Antibody substitutions against a VOC domain-containing protein

The binder, an antibody Fv, covers a short helical stretch and its flanking loops on a VOC domain-containing protein from Actinomycetes. This surface combines a tryptophan with several charged side chains. All structures and binding effects below are computed, not measured.

Target sequence: MAGGRDPRTRLDALARRRQRMTVRGIDHVGVTVPDLDAATEFFARAFGAEVLYDTLPRAHGPKGGWATERRLGVPQGTAEVAVRMLRLPNGPGIELFEFSGPRQGGAALPCDLGWQHVALYVDDLDEALRMVMEAGGVWLSEPVPLPGPEAGERNRFAYCRTPWGGTVELLTYPDAQPYEKETDQRRWRP

Starting design: VH: EVQLVESGGGLVQPGGSLRLSCVASGFSLSYYPVNWVRQAPGKGLEWLSYINRDSSLIYYADSVKGRFTISRDNAKNSMYLQMNSLRAEDTAVYYCVRGGTDEDPDDGSIILGSWGQGTLVTVSS VL: DIVMTQSPLSLPVTPGEPASISCRSSQSLENDGIIYLDWYLQKPGQSPQLLIYLASNRDSGVPDRFSGSGSGTDFTLKISRVEAEDVGVYYCMQTVNGATFGQGTRLEIK

H: and L: mark heavy- and light-chain residues, numbered sequentially along each chain; unprefixed residues belong to the target. Initially, CDR-H2 lies against E69, R70 and Q76, CDR-H3 reaches R70, and CDR-L1 meets K63, A67, T68 and R71. The starting design is the first running best.

Round 1. H:Y59L replaces a CDR-H2 tyrosine that rests against W66, R70 and Q76 and hydrogen-bonds to E69. Predicted binding is far worse than that of the running best, and the substitution is dropped. The variant has no reliable pose. Leucine lacks both the broad ring and the hydrogen-bond donor, and either loss could matter.

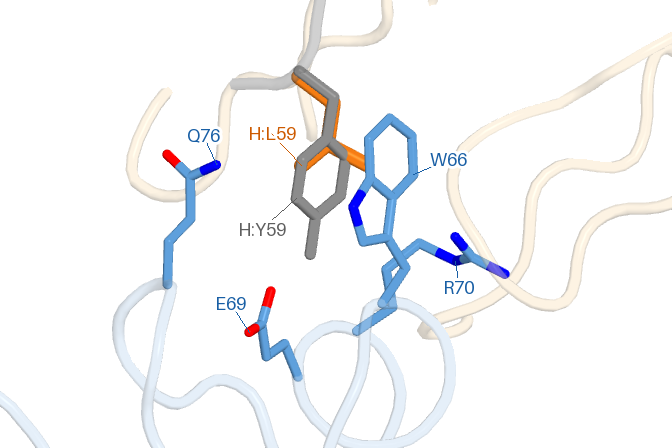
H:Y59L overlaid on the earlier pose near W66, E69, R70 and Q76, with the old side chain gray, the new one orange and target residues blue. Each close-up shows one of several predicted models, with close polar atoms joined by dashes; the description keeps to bonds found in a majority of the models.

Round 2. H:S109T alters a CDR-H3 serine that grazes R70, while L:D32G removes a CDR-L1 aspartate salt-bridged to K63 and R71. The pair is classified as affinity-reducing in the prediction and is discarded. Its placement is uncertain. Loss of the negative charge is a plausible cause, although neither substitution is tested alone.

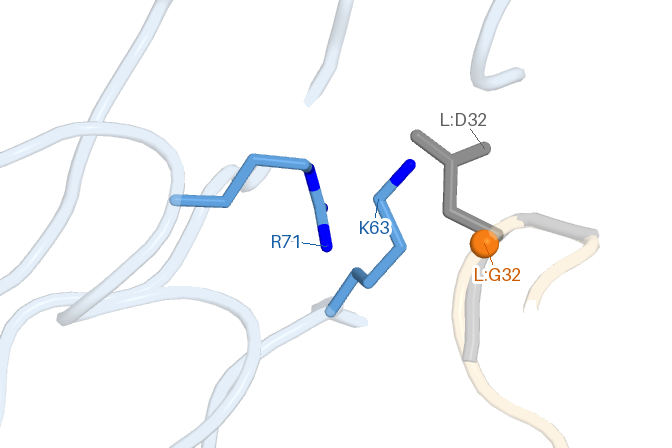
L:D32G overlaid on the earlier pose beside K63 and R71.

Round 3. L:N97F changes a CDR-L3 asparagine in slight contact with G65 and W66. Its computed effect is to reduce binding, so the running best stands. No dependable pose emerges; a wholly nonpolar side chain may be a poor match for the target backbone here.

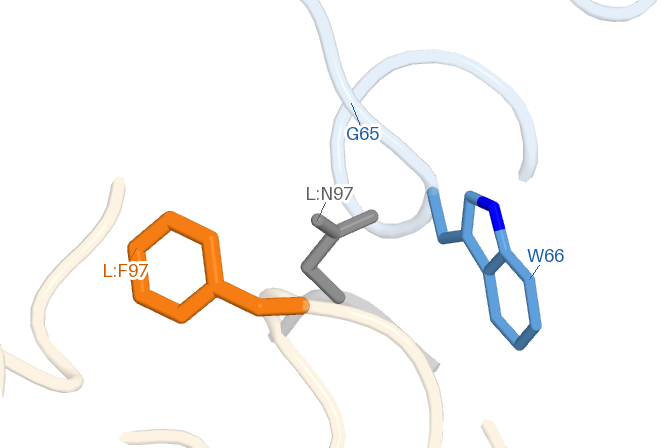
L:N97F near G65 and W66.

Round 4. L:N97Q lengthens the same asparagine, and L:G98L adds a side chain where glycine only brushes W66. Predicted binding goes up, and both are carried forward. L:Q97 hydrogen-bonds to the W66 backbone, while L:L98 and H:Y50 settle against W66. H:L57 gains G73, and H:I111 meets R70 as H:L57, H:Y59 and H:I110 release it. Fuller enclosure of the tryptophan probably helps, but the credit belongs to the pair.

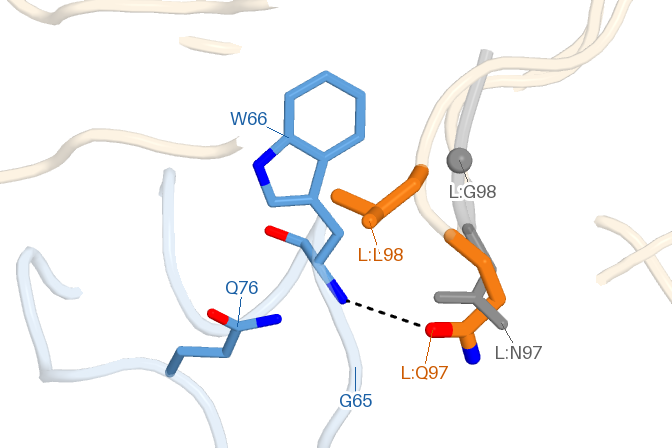
L:N97Q and L:G98L with G65, W66 and Q76.

Round 5. L:Q97I replaces the glutamine bonded to the W66 backbone. Modelled binding deteriorates sharply versus the running best, and glutamine stays. The variant cannot be placed with confidence. Isoleucine has no side-chain hydrogen-bonding group, and its branching close to the backbone may also strain the loop.

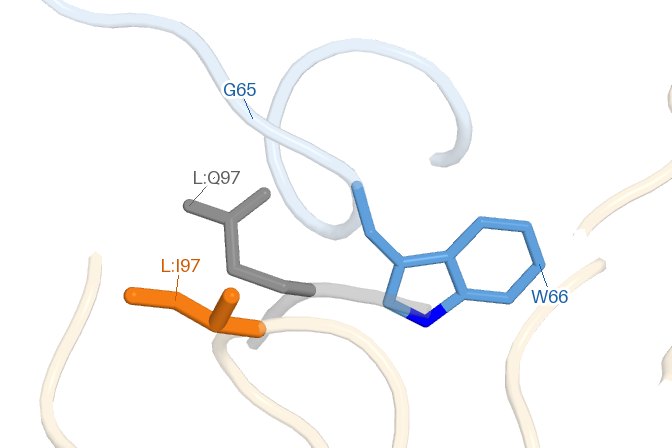
L:Q97I near G65 and W66.

Round 6. H:I111M, L:Y36F, L:L98E and L:A99V enter together. H:I111 lies against R70, L:Y36 contacts A67 and hydrogen-bonds to R71, L:L98 covers W66, and L:A99 skims it. Binding is predicted to be far weaker than that of the running best, and none is kept. With no reliable pose, the cause is unresolved; candidates include the missing tyrosine hydroxyl and a charge placed against W66.

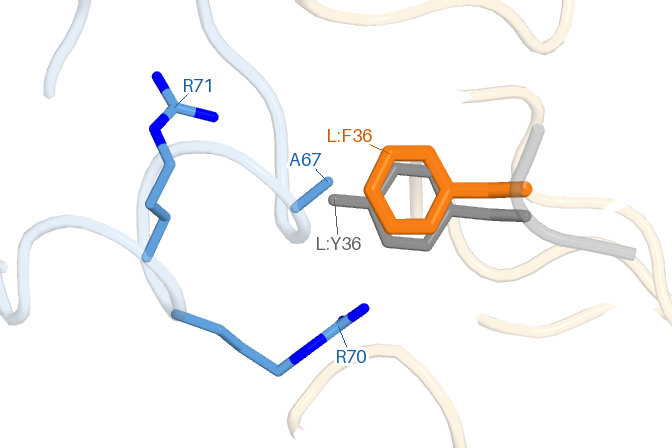
L:Y36F with A67, R70 and R71.

Round 7. H:G99S and H:D106Y change CDR-H3 residues without lasting target contact, while L:Q97N and L:L98G undo the substitutions that engage W66. The prediction classes the set as affinity-reducing, and it is rejected. The new heavy-chain residues stay off the target, and the contact shifts of round 4 reverse. L:N97 still bonds to the W66 backbone, but L:G98 hardly reaches W66. This suggests that the leucine matters, although indirect CDR-H3 effects remain possible.

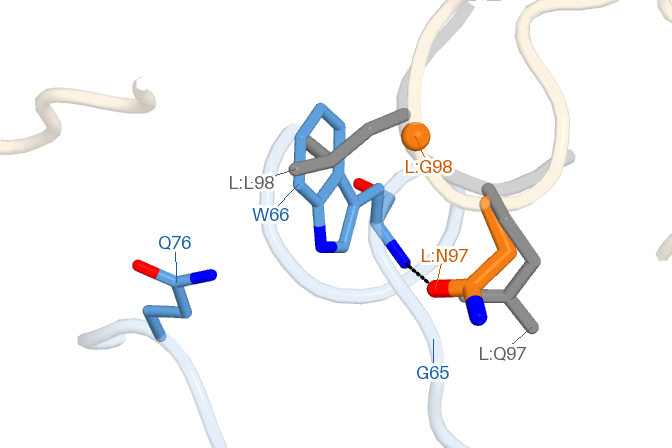
L:Q97N and L:L98G with G65, W66 and Q76.

Round 8. H:Y59W enlarges the tyrosine, which now contacts W66, E69 and Q76 and hydrogen-bonds to E69. Its computed effect is to improve binding, and it joins the running best. Tryptophan keeps these interactions and adds R70, while H:L57 extends to V74 and P75. H:Y50 loses R70, and hydrogen bonds from the H:G108 backbone to R70 and from L:N31 to the G64 backbone disappear. Taken with round 1, this suggests that the site rewards a broad ring carrying a hydrogen-bond donor.

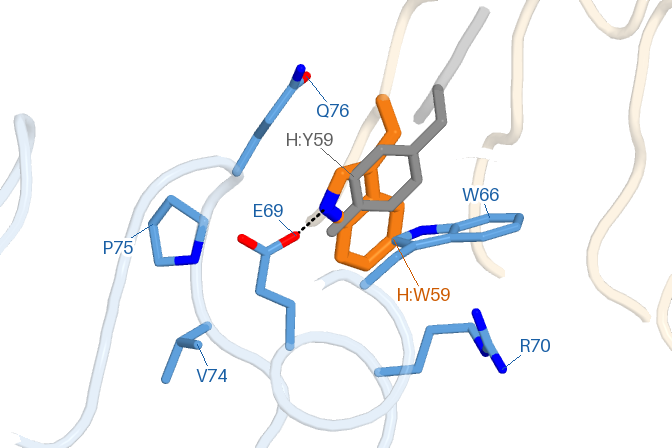
H:Y59W among W66, E69, R70, V74, P75 and Q76.

Round 9. H:L57S, L:Y36W, L:T95A and L:L98F are combined. H:L57 lies along G73, V74 and P75, L:Y36 meets A67, and L:T95 and L:L98 contact W66, with the L:T95 backbone also bonded to R70. Predicted binding drops steeply, and the set is discarded. No trustworthy pose results. The smaller residues may leave gaps and the larger rings may crowd the helix, but these effects cannot be separated.

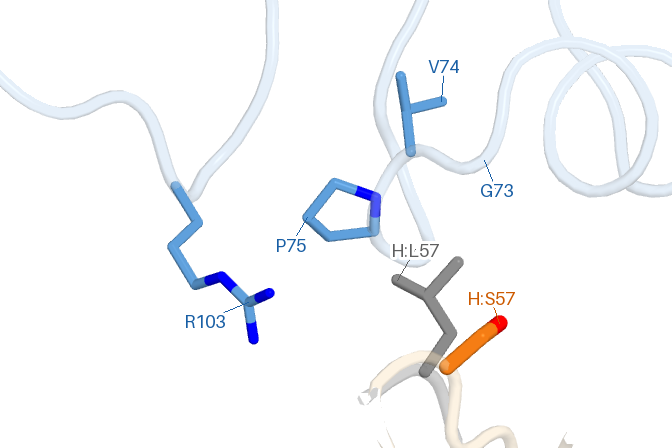
H:L57S overlaid on the earlier pose near G73, V74, P75 and R103.

Round 10. H:E103D shortens a CDR-H3 glutamate that has no stable target contact. Modelled binding holds steady, and the running best is unchanged. Aspartate also stays clear of the target and preserves the charge, which probably explains the neutral result.

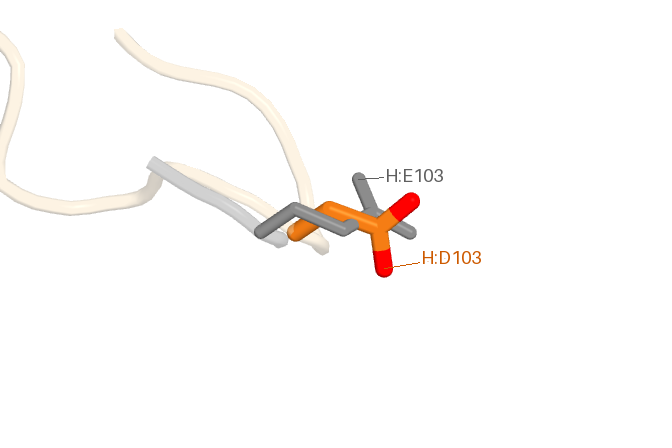
H:E103D, with no target residue close enough to draw.

Round 11. L:Q97Y replaces a glutamine that, since round 8, only grazes G65 and W66. Predicted binding is on par with that of the running best, and glutamine is retained. Tyrosine lies against G65. Its hydroxyl may explain why it is tolerated where phenylalanine and isoleucine are not, although those are tested in earlier backgrounds.

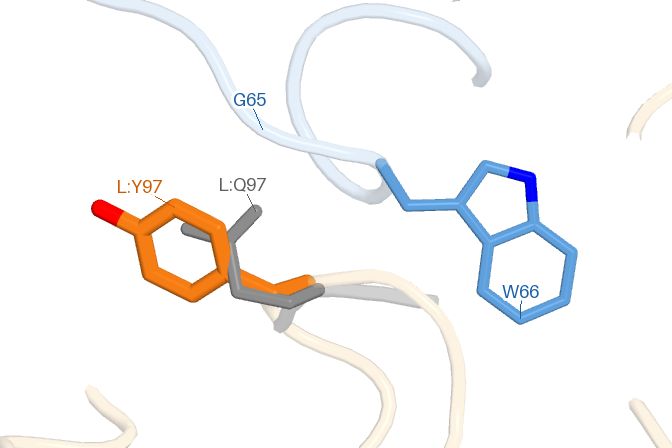
L:Q97Y near G65 and W66.

Round 12. H:E103D and L:Q97Y are paired, again replacing a glutamate away from the interface and a glutamine at its edge. The computed classification is affinity-neutral, and neither is adopted. H:D103 remains out of contact and L:Y97 again meets G65, with no sign of synergy.

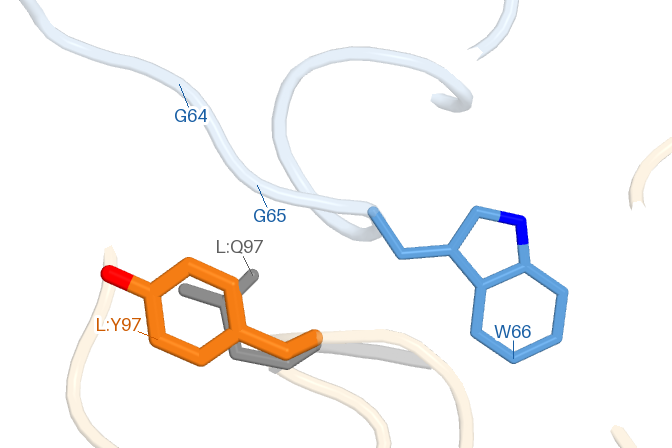
L:Q97Y near G64, G65 and W66.

Round 13. L:D32K reverses the charge of the aspartate that bridges K63 and R71. The predicted effect is a large reduction in binding, so the running best stands. The pose is undetermined. Repulsion between lysine and these basic residues is the likely reason, consistent with round 2.

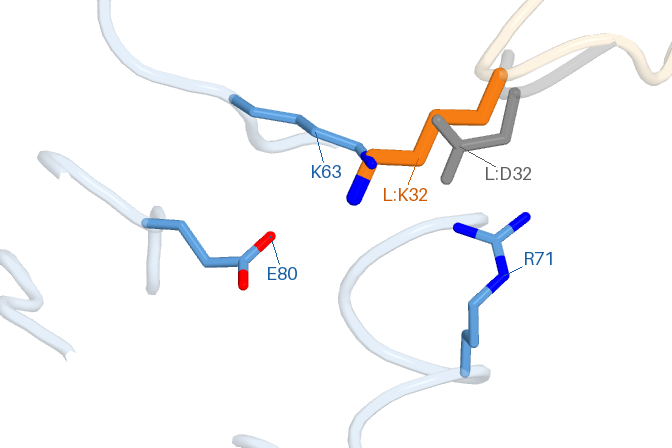
L:D32K overlaid on the earlier pose near K63, R71 and E80.

Round 14. H:I58P, H:D107E, H:S109A and L:D32E enter together. H:I58 brushes Q76, H:D107 and H:S109 have no persistent target contact, and L:D32 forms salt bridges with K63 and R71. Predicted binding rises, and all are carried forward. L:E32 keeps the K63 bridge and rests against R71 without bridging it. H:P58 and H:E107 lightly touch Q76 and R70, respectively, H:A109 stays clear, and H:Y50 regains R70. These small shifts do not clearly explain the gain, and no substitution can be singled out.

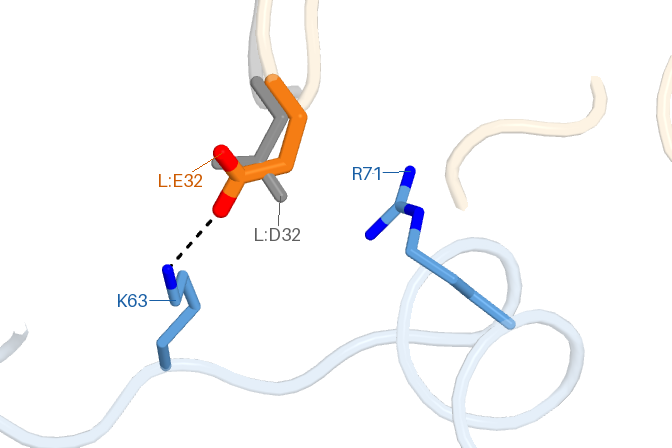
L:D32E beside K63 and R71.

The best design overall carries H:I58P, H:Y59W, H:D107E, H:S109A, L:D32E, L:N97Q and L:G98L. It is predicted to bind far better than the starting design, with moderate confidence in the modelled interface.

Final design: VH: EVQLVESGGGLVQPGGSLRLSCVASGFSLSYYPVNWVRQAPGKGLEWLSYINRDSSLPWYADSVKGRFTISRDNAKNSMYLQMNSLRAEDTAVYYCVRGGTDEDPDEGAIILGSWGQGTLVTVSS VL: DIVMTQSPLSLPVTPGEPASISCRSSQSLENEGIIYLDWYLQKPGQSPQLLIYLASNRDSGVPDRFSGSGSGTDFTLKISRVEAEDVGVYYCMQTVQLATFGQGTRLEIK

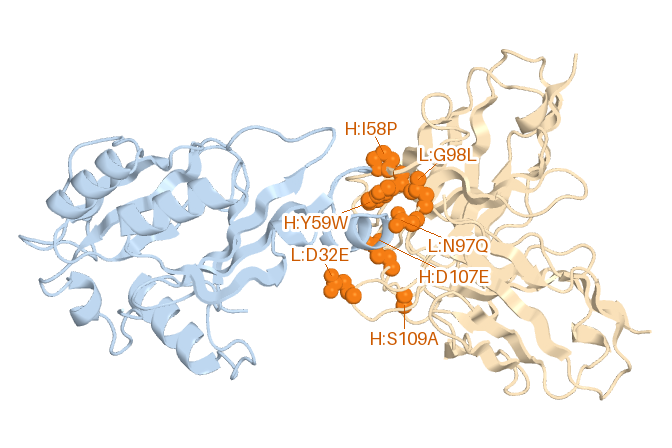
The final complex, with the target pale blue, the binder pale orange and side chains that differ from the start as orange spheres.

The predictions favor a binder that surrounds W66 with aromatic and aliphatic side chains, here including H:W47, H:Y50, H:W59, H:I111 and L:L98. The clearest preferences are a large aromatic at H:59 that hydrogen-bonds to E69 and an acidic residue at L:32 facing K63 and R71. Position L:97 appears to need a polar group, with glutamine and tyrosine comparable. The favored design also keeps H:L57 along G73 to P75, hydrogen bonds from L:N31 and L:Y36 to R71, and backbone bonds from L:T95 and L:V96 to the helix, though none is tested in isolation. The predictions disfavor leucine at H:59, a positive charge at L:32, wholly nonpolar residues at L:97 and, less certainly, glycine at L:32 or L:98.